# A minibinder for a putative tRNA methyltransferase

The target was a putative tRNA (cytidine(34)-2'-O)-methyltransferase from Tissierellia bacterium.

Target sequence: MHLVLFEPRIPQNTGNISRSCVLTGAKLHLIEPLGFSLAESHLKRSGLDYWPHLLLEVHPSLNDFLSAYVNESIYLVTSKAEKSFWEEQYPEDVFFLFGREDSGVPMSIHERFIDHRIKIPMPGAMNDRSLNLSNSASIVLYEALRQRIGNRER

Starting binder: DRDEFFELLLAFLEQLAEDDPDAEIDVVRWTIEHWAEAGAFSDEQTEYLLRAIREQAAARRAARRRRQ

Predicted starting complex, target first:
């Protein structure tokens, strides 16, 4: 399974997500531009214990990523979706796409993935609560892992 | 494998020990309850996970006091 961050802004989020990717066996994809430098050790310091085990690919643009993975099952994770993340069945090679921490993805991306959007439902009617990007990514990765493990038990 | 998922989720709960808002804890609790209803855990595993969330919340409060 794959986790994709569109133009991530906050290195601590990416560092925490890297840890979740290593623990679940997911590959991390970063779509430039980033809000931080990979050449500096900042990202490695955020994920120090897990960084050597990370499967990582960096893409120059969203279009480069989409062209490279045109036939893959890609789900846009967004609060604007109607379907909850646990209502969908994911293939083993699933991609979860997350937008920028502050502004999400362009509207054209919402339109492109209109049939493959999922959300993390919030308890109660608390519409102004927001989830941290790294916790959101971990939750969907663990759901995909849960489905994979459940399928093997059959 | 079901035990494998249970152990990985315990590791995730330790990740939440960093200064996350209470709303994040509520979402995680609700998600664990959903997974339990879907049969991901035994009754014993479910009770352990829910207790671990409560203990993590208490440990996070204690850790914040020590850092202040």
């Amino acid at each position: 399974m794959h986790l994709v961050l569109f133009e991530p802004r906050i290195p601590q989020n990416t560092g925490n997500i890297s840890r979740s990717c290593v623990l679940t066996g997911a590959k991390l994809h970063l779509i430039e531009p980033l809000g931080f430098s990979l050449a500096e050790s900042h990202l490695k310091r955020s994920g120090l214990d897990y960084w050597p085990h990370l499967l990582l690919e960096v893409h120059p643009s969203l279009n480069d990523f989409l062209s490279a993975y045109v036939n893959e099952s890609i789900y846009l994770v967004t609060s604007k979706a109607e379907k909850s993340f646990w209502e969908e069945q994911y293939p083993e090679d699933v991609f979860f796409l997350f937008g920028r921490e502050d502004s999400g993805v362009p509207m054209s991306i919402h339109e492109r993935f209109i049939d493959h959007r999922i959300k993390i439902p919030m308890p109660g009617a608390m519409n102004d609560r927001s989830l941290n990007l790294s916790n959101s990514a971990s939750i969907v990765l663990y759901e995909a892992l849960r489905q994979r493990i459940g399928n093997r038990e059959r | 494998d079901r035990d494998e998922f249970f152990e990985l989720l315990l590791a995730f709960l330790e990740q939440l020990a960093e200064d996350d808002p209470d709303a994040e804890i509520d979402v995680v609790r609700w998600t664990i309850e959903h997974w339990a209803e879907a049969g991901a855990f035994s009754d014993e595993q479910t009770e352990y996970l829910l207790r671990a969330i409560r203990e993590q919340a208490a440990a996070r409060r204690a850790a914040r006091r020590r850092r202040q």

All structures and outcomes here were computed, and none was measured in an assay.

## 1. F12T and Q15A

In the binder's first helix, F12 lay against target S138, I139 and Y142, and Q15 against target R19. With F12T and Q15A applied, predicted binding was reduced relative to the starting design. The mutant could not be placed reliably on the target. Both mutations shortened contacting side chains, so either could have been responsible.

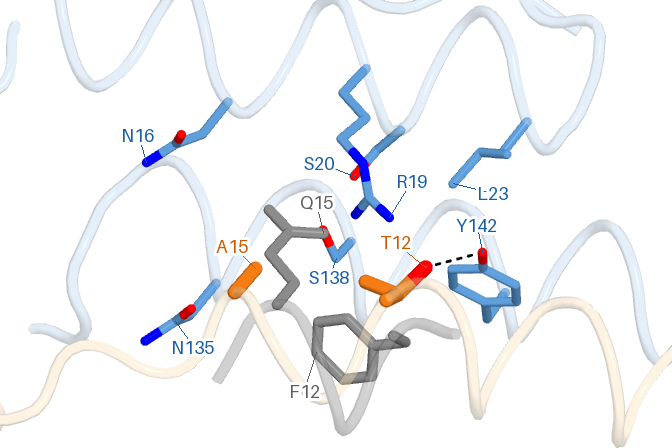
F12T and Q15A near target R19, S138 and Y142, with old side chains gray, new ones orange and target residues blue. Only one of the repeated predictions is pictured each time, with dashes for its possible hydrogen bonds; the text follows the consensus of the predictions, so the two can differ.

## 2. R2M and A40Q

Binder R2 shared a backbone hydrogen bond with target E153, and A40, in a loop, touched target R146. The R2M/A40Q mutant was predicted to be affinity-neutral and was not kept. M2 rested on target I149, Q40 hydrogen-bonded to R146, and binder L8 gained contact with target Y142. These gains may only have offset the lost bond.

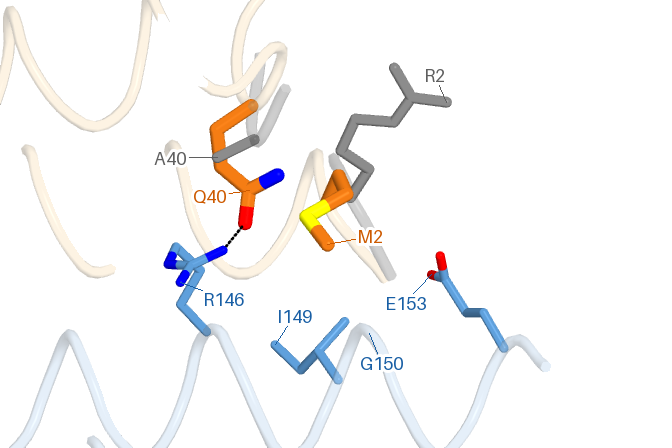
R2M and A40Q with target R146, I149 and E153.

## 3. A23N and W35F

In the binder's second helix, A23 had no consistent partner, while W35 covered target Y142, E143 and R146 and hydrogen-bonded to E143. Following A23N and W35F, modelled binding was essentially unaltered, and the starting design stayed.

N23 grazed target M122 and R129, and binder A38 reached R146. F35 covered the same three residues without the hydrogen bond, suggesting that the aromatic surface mattered more than the indole NH.

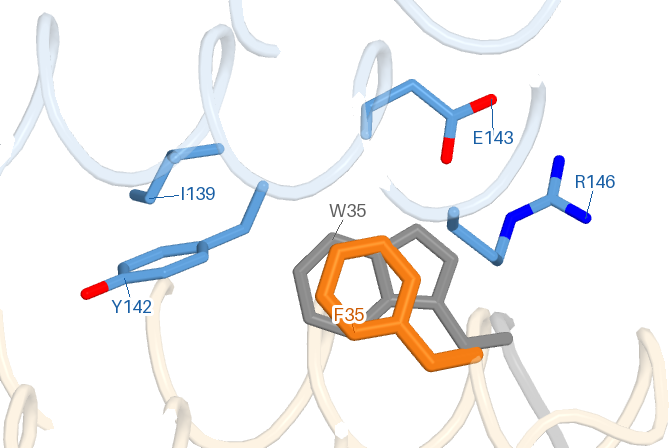
W35F with target Y142, E143 and R146.

## 4. D1E and A40L

Binder D1 sat near the like charge of target E153, and A40 touched target R146. With D1E and A40L applied, computed binding weakened, so neither was adopted.

E1 kept the negative charge and brushed target I149 and E153, while L40 still met R146. Elsewhere the binder gained contacts, including a salt bridge from R2 to E153, which left the decline without a clear structural explanation.

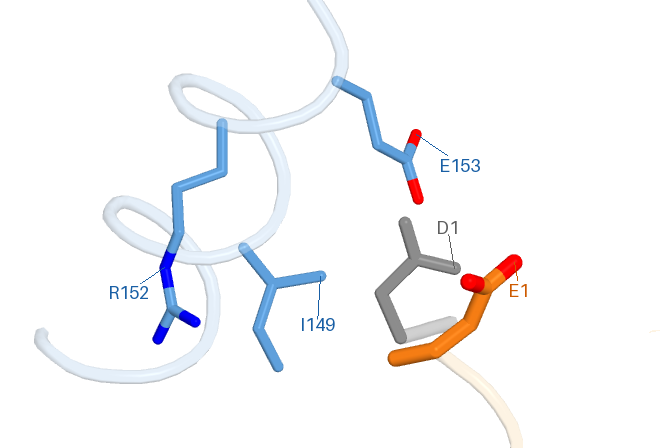
D1E with target I149, R152 and E153.

## 5. F5D and D26V

Binder F5, in the first helix, rested on target Y142 and R146, and D26, in the second, only skimmed target P123. The F5D/D26V mutant was predicted to lower affinity and was set aside. It had no dependable bound arrangement. Replacing a large nonpolar side chain with a short, charged one was the likelier cause, although D26V was never tested alone.

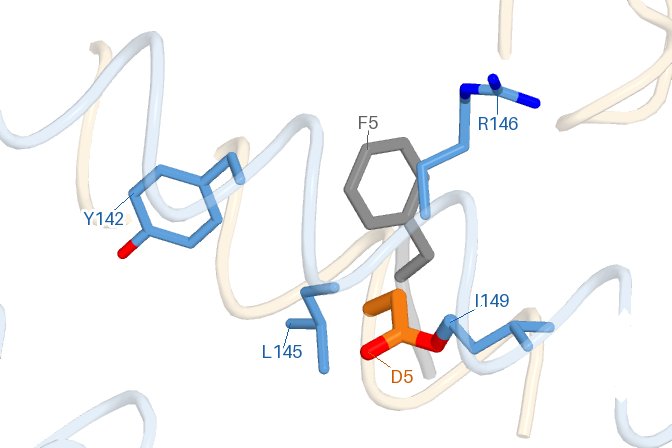
F5D with target Y142, L145, R146 and I149.

## 6. D1A and F5M

Binder D1 again started near target E153, and F5 against target Y142 and R146. Following D1A and F5M, predicted binding was about the same, and the starting design was retained.

A1 touched target I149, and M5 spread across Y142, L145, R146 and I149. Position 5 therefore seemed to need nonpolar bulk more than a ring, though removing the charge at position 1 could have masked a cost.

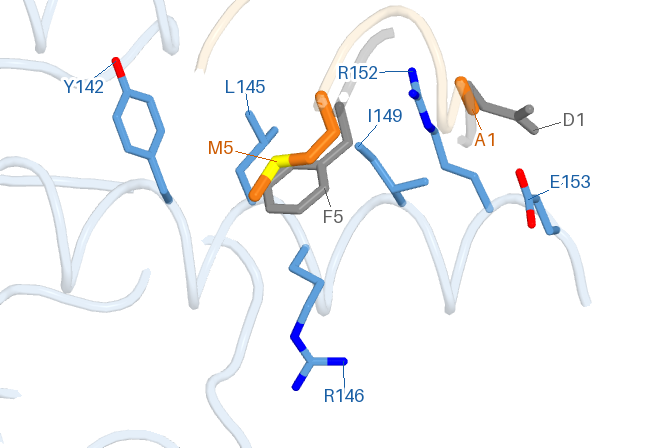
F5M and D1A with target Y142, L145, R146, I149 and E153.

## 7. F5K and F12W

Binder F5 and F12 both touched target Y142, with F5 also meeting R146 and F12 meeting S138 and I139. With F5K and F12W applied, expected binding fell sharply, and the mutant was dropped.

No trustworthy complex emerged. Lysine would have brought positive charge near R146, and tryptophan may have been too large for the site of F12, but the two effects could not be separated.

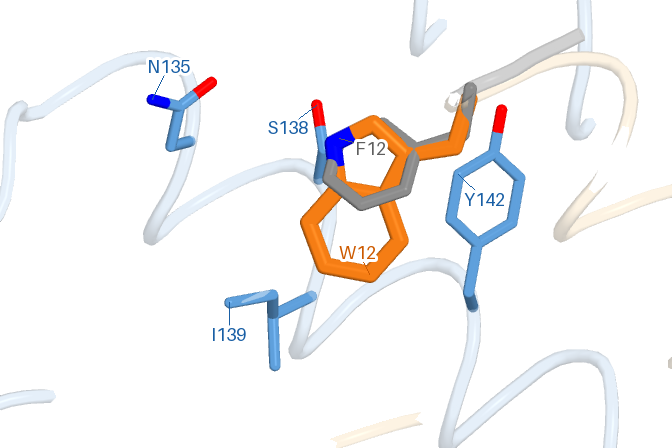
F12W, laid onto the earlier design's pose, with target S138, I139 and Y142.

## 8. D1S and E4Y

Binder D1 lay close to target E153, while E4, in the first helix, had no lasting contact. The D1S/E4Y mutant was predicted to enhance affinity and became the best design so far.

S1 lightly touched target I149 and E153, Y4 hydrogen-bonded to the backbone of target L23, and binder Q15 picked up target N16. Serine removed a likely repulsion, but so had D1A, with no net gain alongside F5M. That hinted at a role for the tyrosine without isolating it.

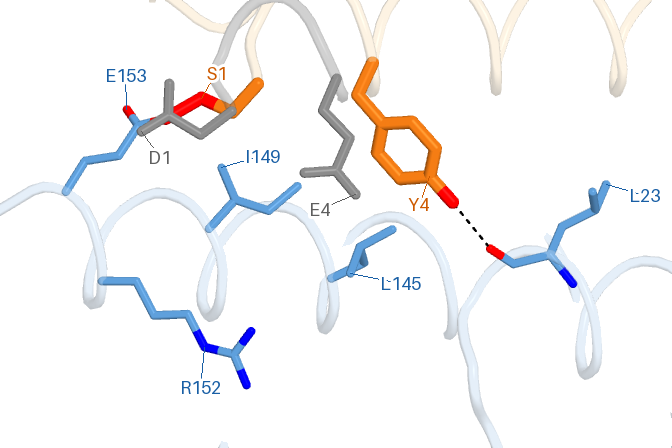
D1S and E4Y with target L23, L145, I149 and E153.

## 9. F12N and A23V

In the best design so far, binder F12 contacted target N135, S138, I139 and Y142, and A23 touched target M126. Following F12N and A23V, modelled binding was reduced, and neither was carried forward.

N12 hydrogen-bonded to target S20 and S138 and still met Y142, while V23 touched target R129. Binder Y4 lost its bond to L23, though Y4 and F5 reached I149. The new polar contacts probably could not replace the broad face of phenylalanine, but A23V may also have contributed.

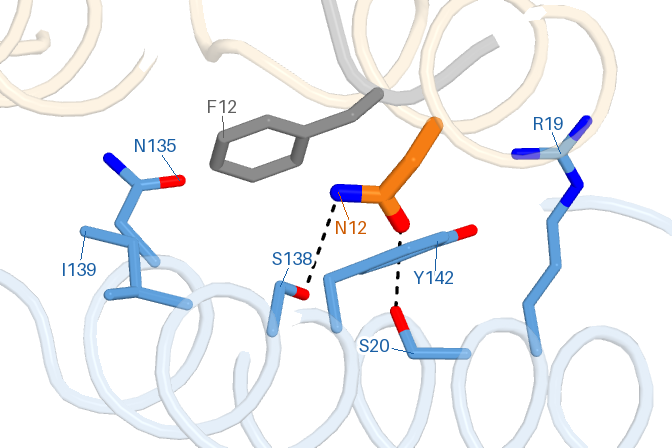
F12N with target S20, N135, S138, I139 and Y142.

## 10. A23L and E24P

Binder A23 touched target M126. Its neighbor E24 lay along target L131 and N132, hydrogen-bonding to the N132 backbone and to N135. With A23L and E24P applied, predicted binding declined, and the mutant was passed over.

L23 only grazed L131 and N135, and P24 rested on M126 and L131. Proline has no polar side chain to sustain those hydrogen bonds, which plausibly explained the loss.

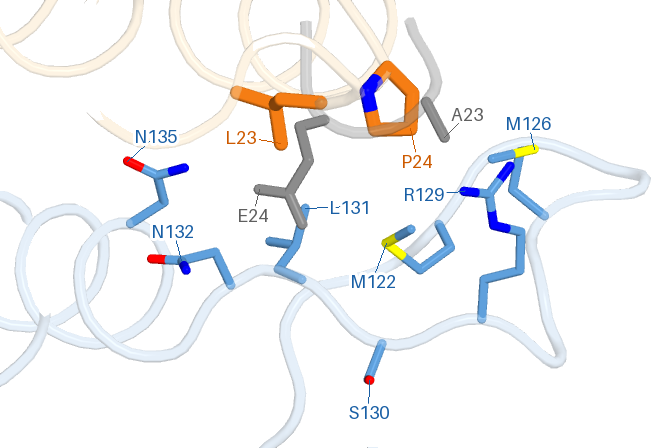
E24P and A23L with target M126, L131, N132 and N135.

## 11. A11D and D20T

Binder A11, in the first helix, was at the edge of contact with target R19, and D20, in the loop after it, hydrogen-bonded to target N135. The A11D/D20T mutant was computed to raise affinity and became the best design so far.

D11 formed a salt bridge with R19, and binder Q15 moved from N16 back to R19. T20 had no regular partner. Pairing the arginine with a carboxylate probably outweighed the lost bond, although the mutations were only tested together.

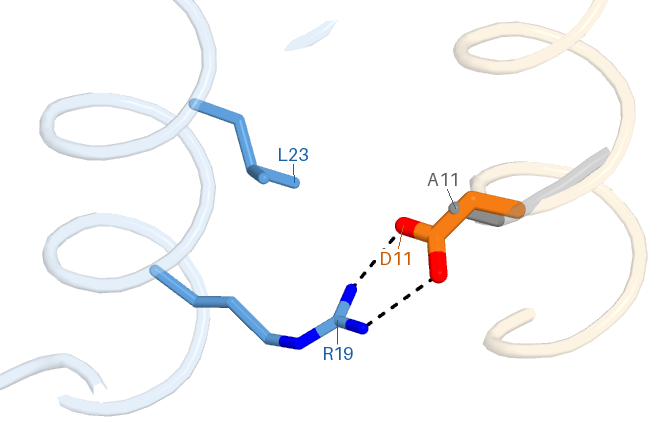
A11D with target R19 and L23.

## 12. E24R and W35M

Binder E24 hydrogen-bonded to target N132 and N135, while W35 covered target Y142, E143 and R146. Following E24R and W35M, predicted binding was greatly reduced, and both were discarded.

The mutant's position on the target was uncertain. Arginine replaced a hydrogen-bond acceptor with a longer donor of opposite charge, and methionine lacked the ring that W35F had preserved. Either change could have undermined the interface.

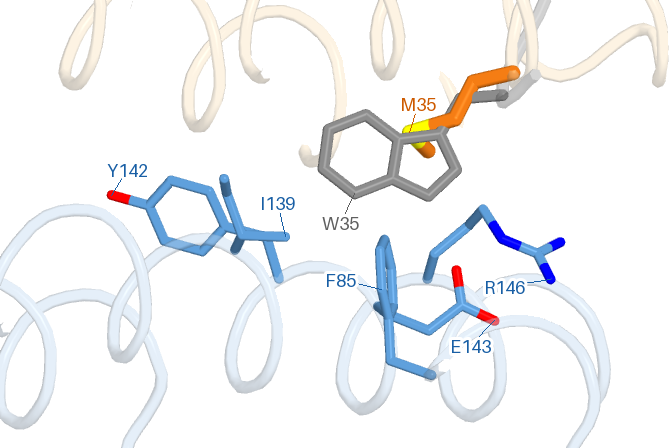
W35M, laid onto the earlier design's pose, with target Y142, E143 and R146.

## 13. T31M and H34I

In the binder's second helix, T31 made marginal contact with target F85, W86 and I139, and H34 lay against W86. With T31M and H34I applied, modelled binding was weaker, so the best design so far stood.

M31 pressed against F85 and I34 kept contact with W86, but binder W30 lost target M122. The long methionine may have shifted the helix, or isoleucine may have suited W86 less well than the flat histidine ring.

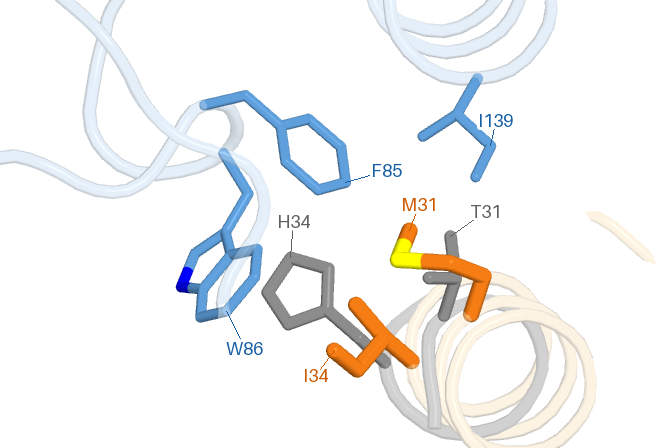
T31M and H34I with target F85, W86 and I139.

## 14. V28I and T31V

Binder V28, also in the second helix, had no persistent contact, and T31 skimmed target F85, W86 and I139. The V28I/T31V mutant was predicted to improve affinity and became the best design so far.

I28 just reached target N135 and I139, and V31 settled against F85. Valine resembles threonine in shape but has a methyl in place of the hydroxyl, which likely suited this nonpolar patch. Since M31 had also reached F85, contact alone seemed insufficient; compact size or I28 may have made the difference.

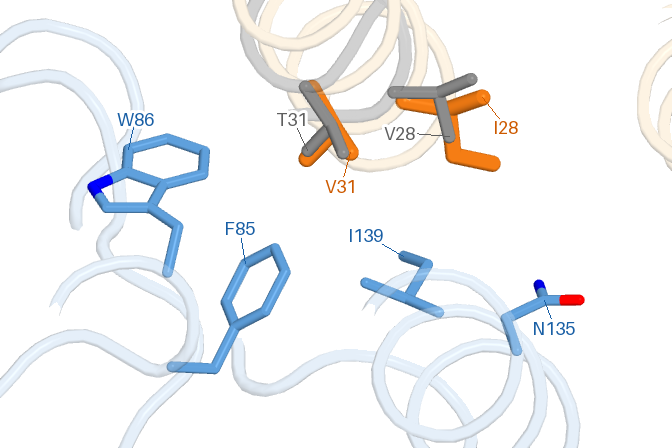
T31V and V28I with target F85, W86, N135 and I139.

## 15. A23D and E24G

Binder A23 brushed target M126, and E24 lay against target L131 and N132, with hydrogen bonds to N132 and N135. Following A23D and E24G, computed binding dropped, and the mutant was not kept.

D23 made only slight contact with target R129 and S130, and G24 with S130 and L131. A carboxylate one position earlier apparently could not stand in for E24, and glycine may also have loosened the helix.

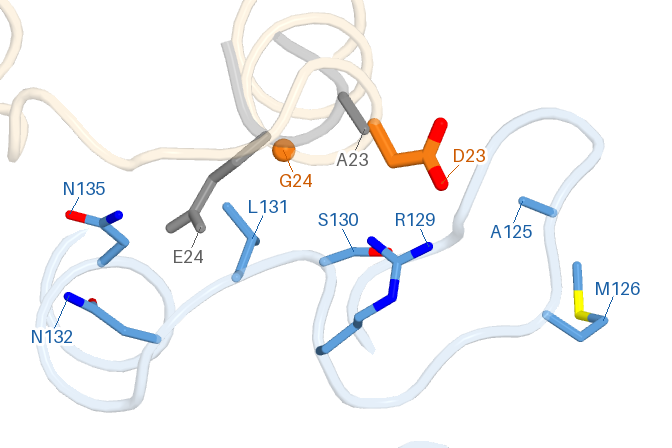
E24G and A23D with target R129, S130, L131, N132 and N135.

## 16. L16Q and E24G

Binder L16, in the loop between the first two helices, grazed target N135, to which E24 was hydrogen-bonded along with the N132 backbone. With L16Q and E24G applied, predicted binding was reduced, and neither was adopted.

Binder Q16 and T20 both hydrogen-bonded to N135, but G24 only skimmed target S130 and L131. Every mutant that replaced E24 had fared worse, even this one with other partners for N135, suggesting that its hold on the L131–N132 loop mattered.

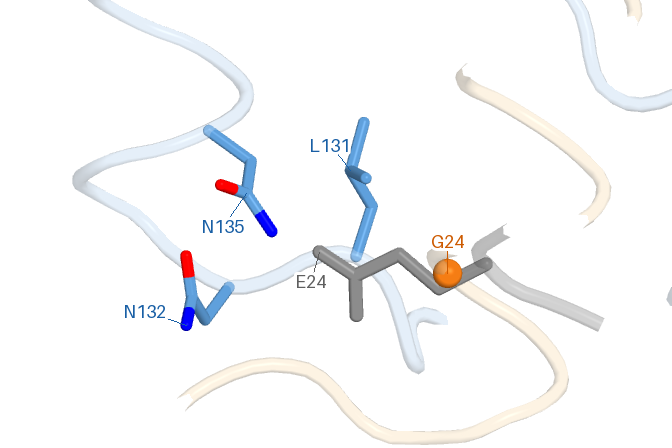
E24G with target L131, N132 and N135.

## What the predictions favored for this target

The best design overall came from mutant 14 and carried D1S, E4Y, A11D, D20T, V28I and T31V. Its modelled interface was confident, and its predicted binding was far better than that of the starting design.

Final binder: SRDYFFELLLDFLEQLAEDTPDAEIDVIRWVIEHWAEAGAFSDEQTEYLLRAIREQAAARRAARRRRQ

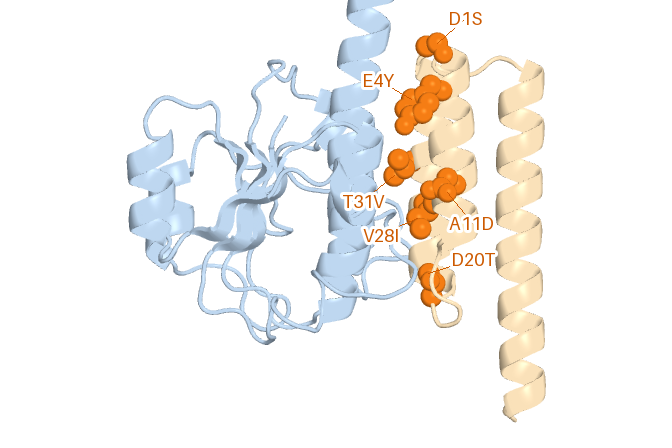
The final complex, with the target pale blue, the binder pale orange and side chains that differ from the start as orange spheres.

The predictions favored nonpolar coverage of the target helix bearing Y142, supplied by binder F5, L8, F12 and W35. Methionine was tolerated at position 5 and phenylalanine at 35, but no replacement matched F12. Binder V27 and W30 covered the target loop around M122, though neither was varied. Beside target F85 and W86, the preferred combination was a compact V31 with I28, keeping H34.

Around this core, the favored polar contacts were binder E24 with target N132 and N135, D11 with R19, and Y4 with the L23 backbone. Near target E153, the final binder had an uncharged residue at position 1 and a salt bridge from R2.

The predictions argued against charge at position 5, smaller polar residues or tryptophan at 12, replacing E24, losing the ring at 35, and combining M31 with I34. Because mutations always came in pairs, each of these single-position preferences remained an inference.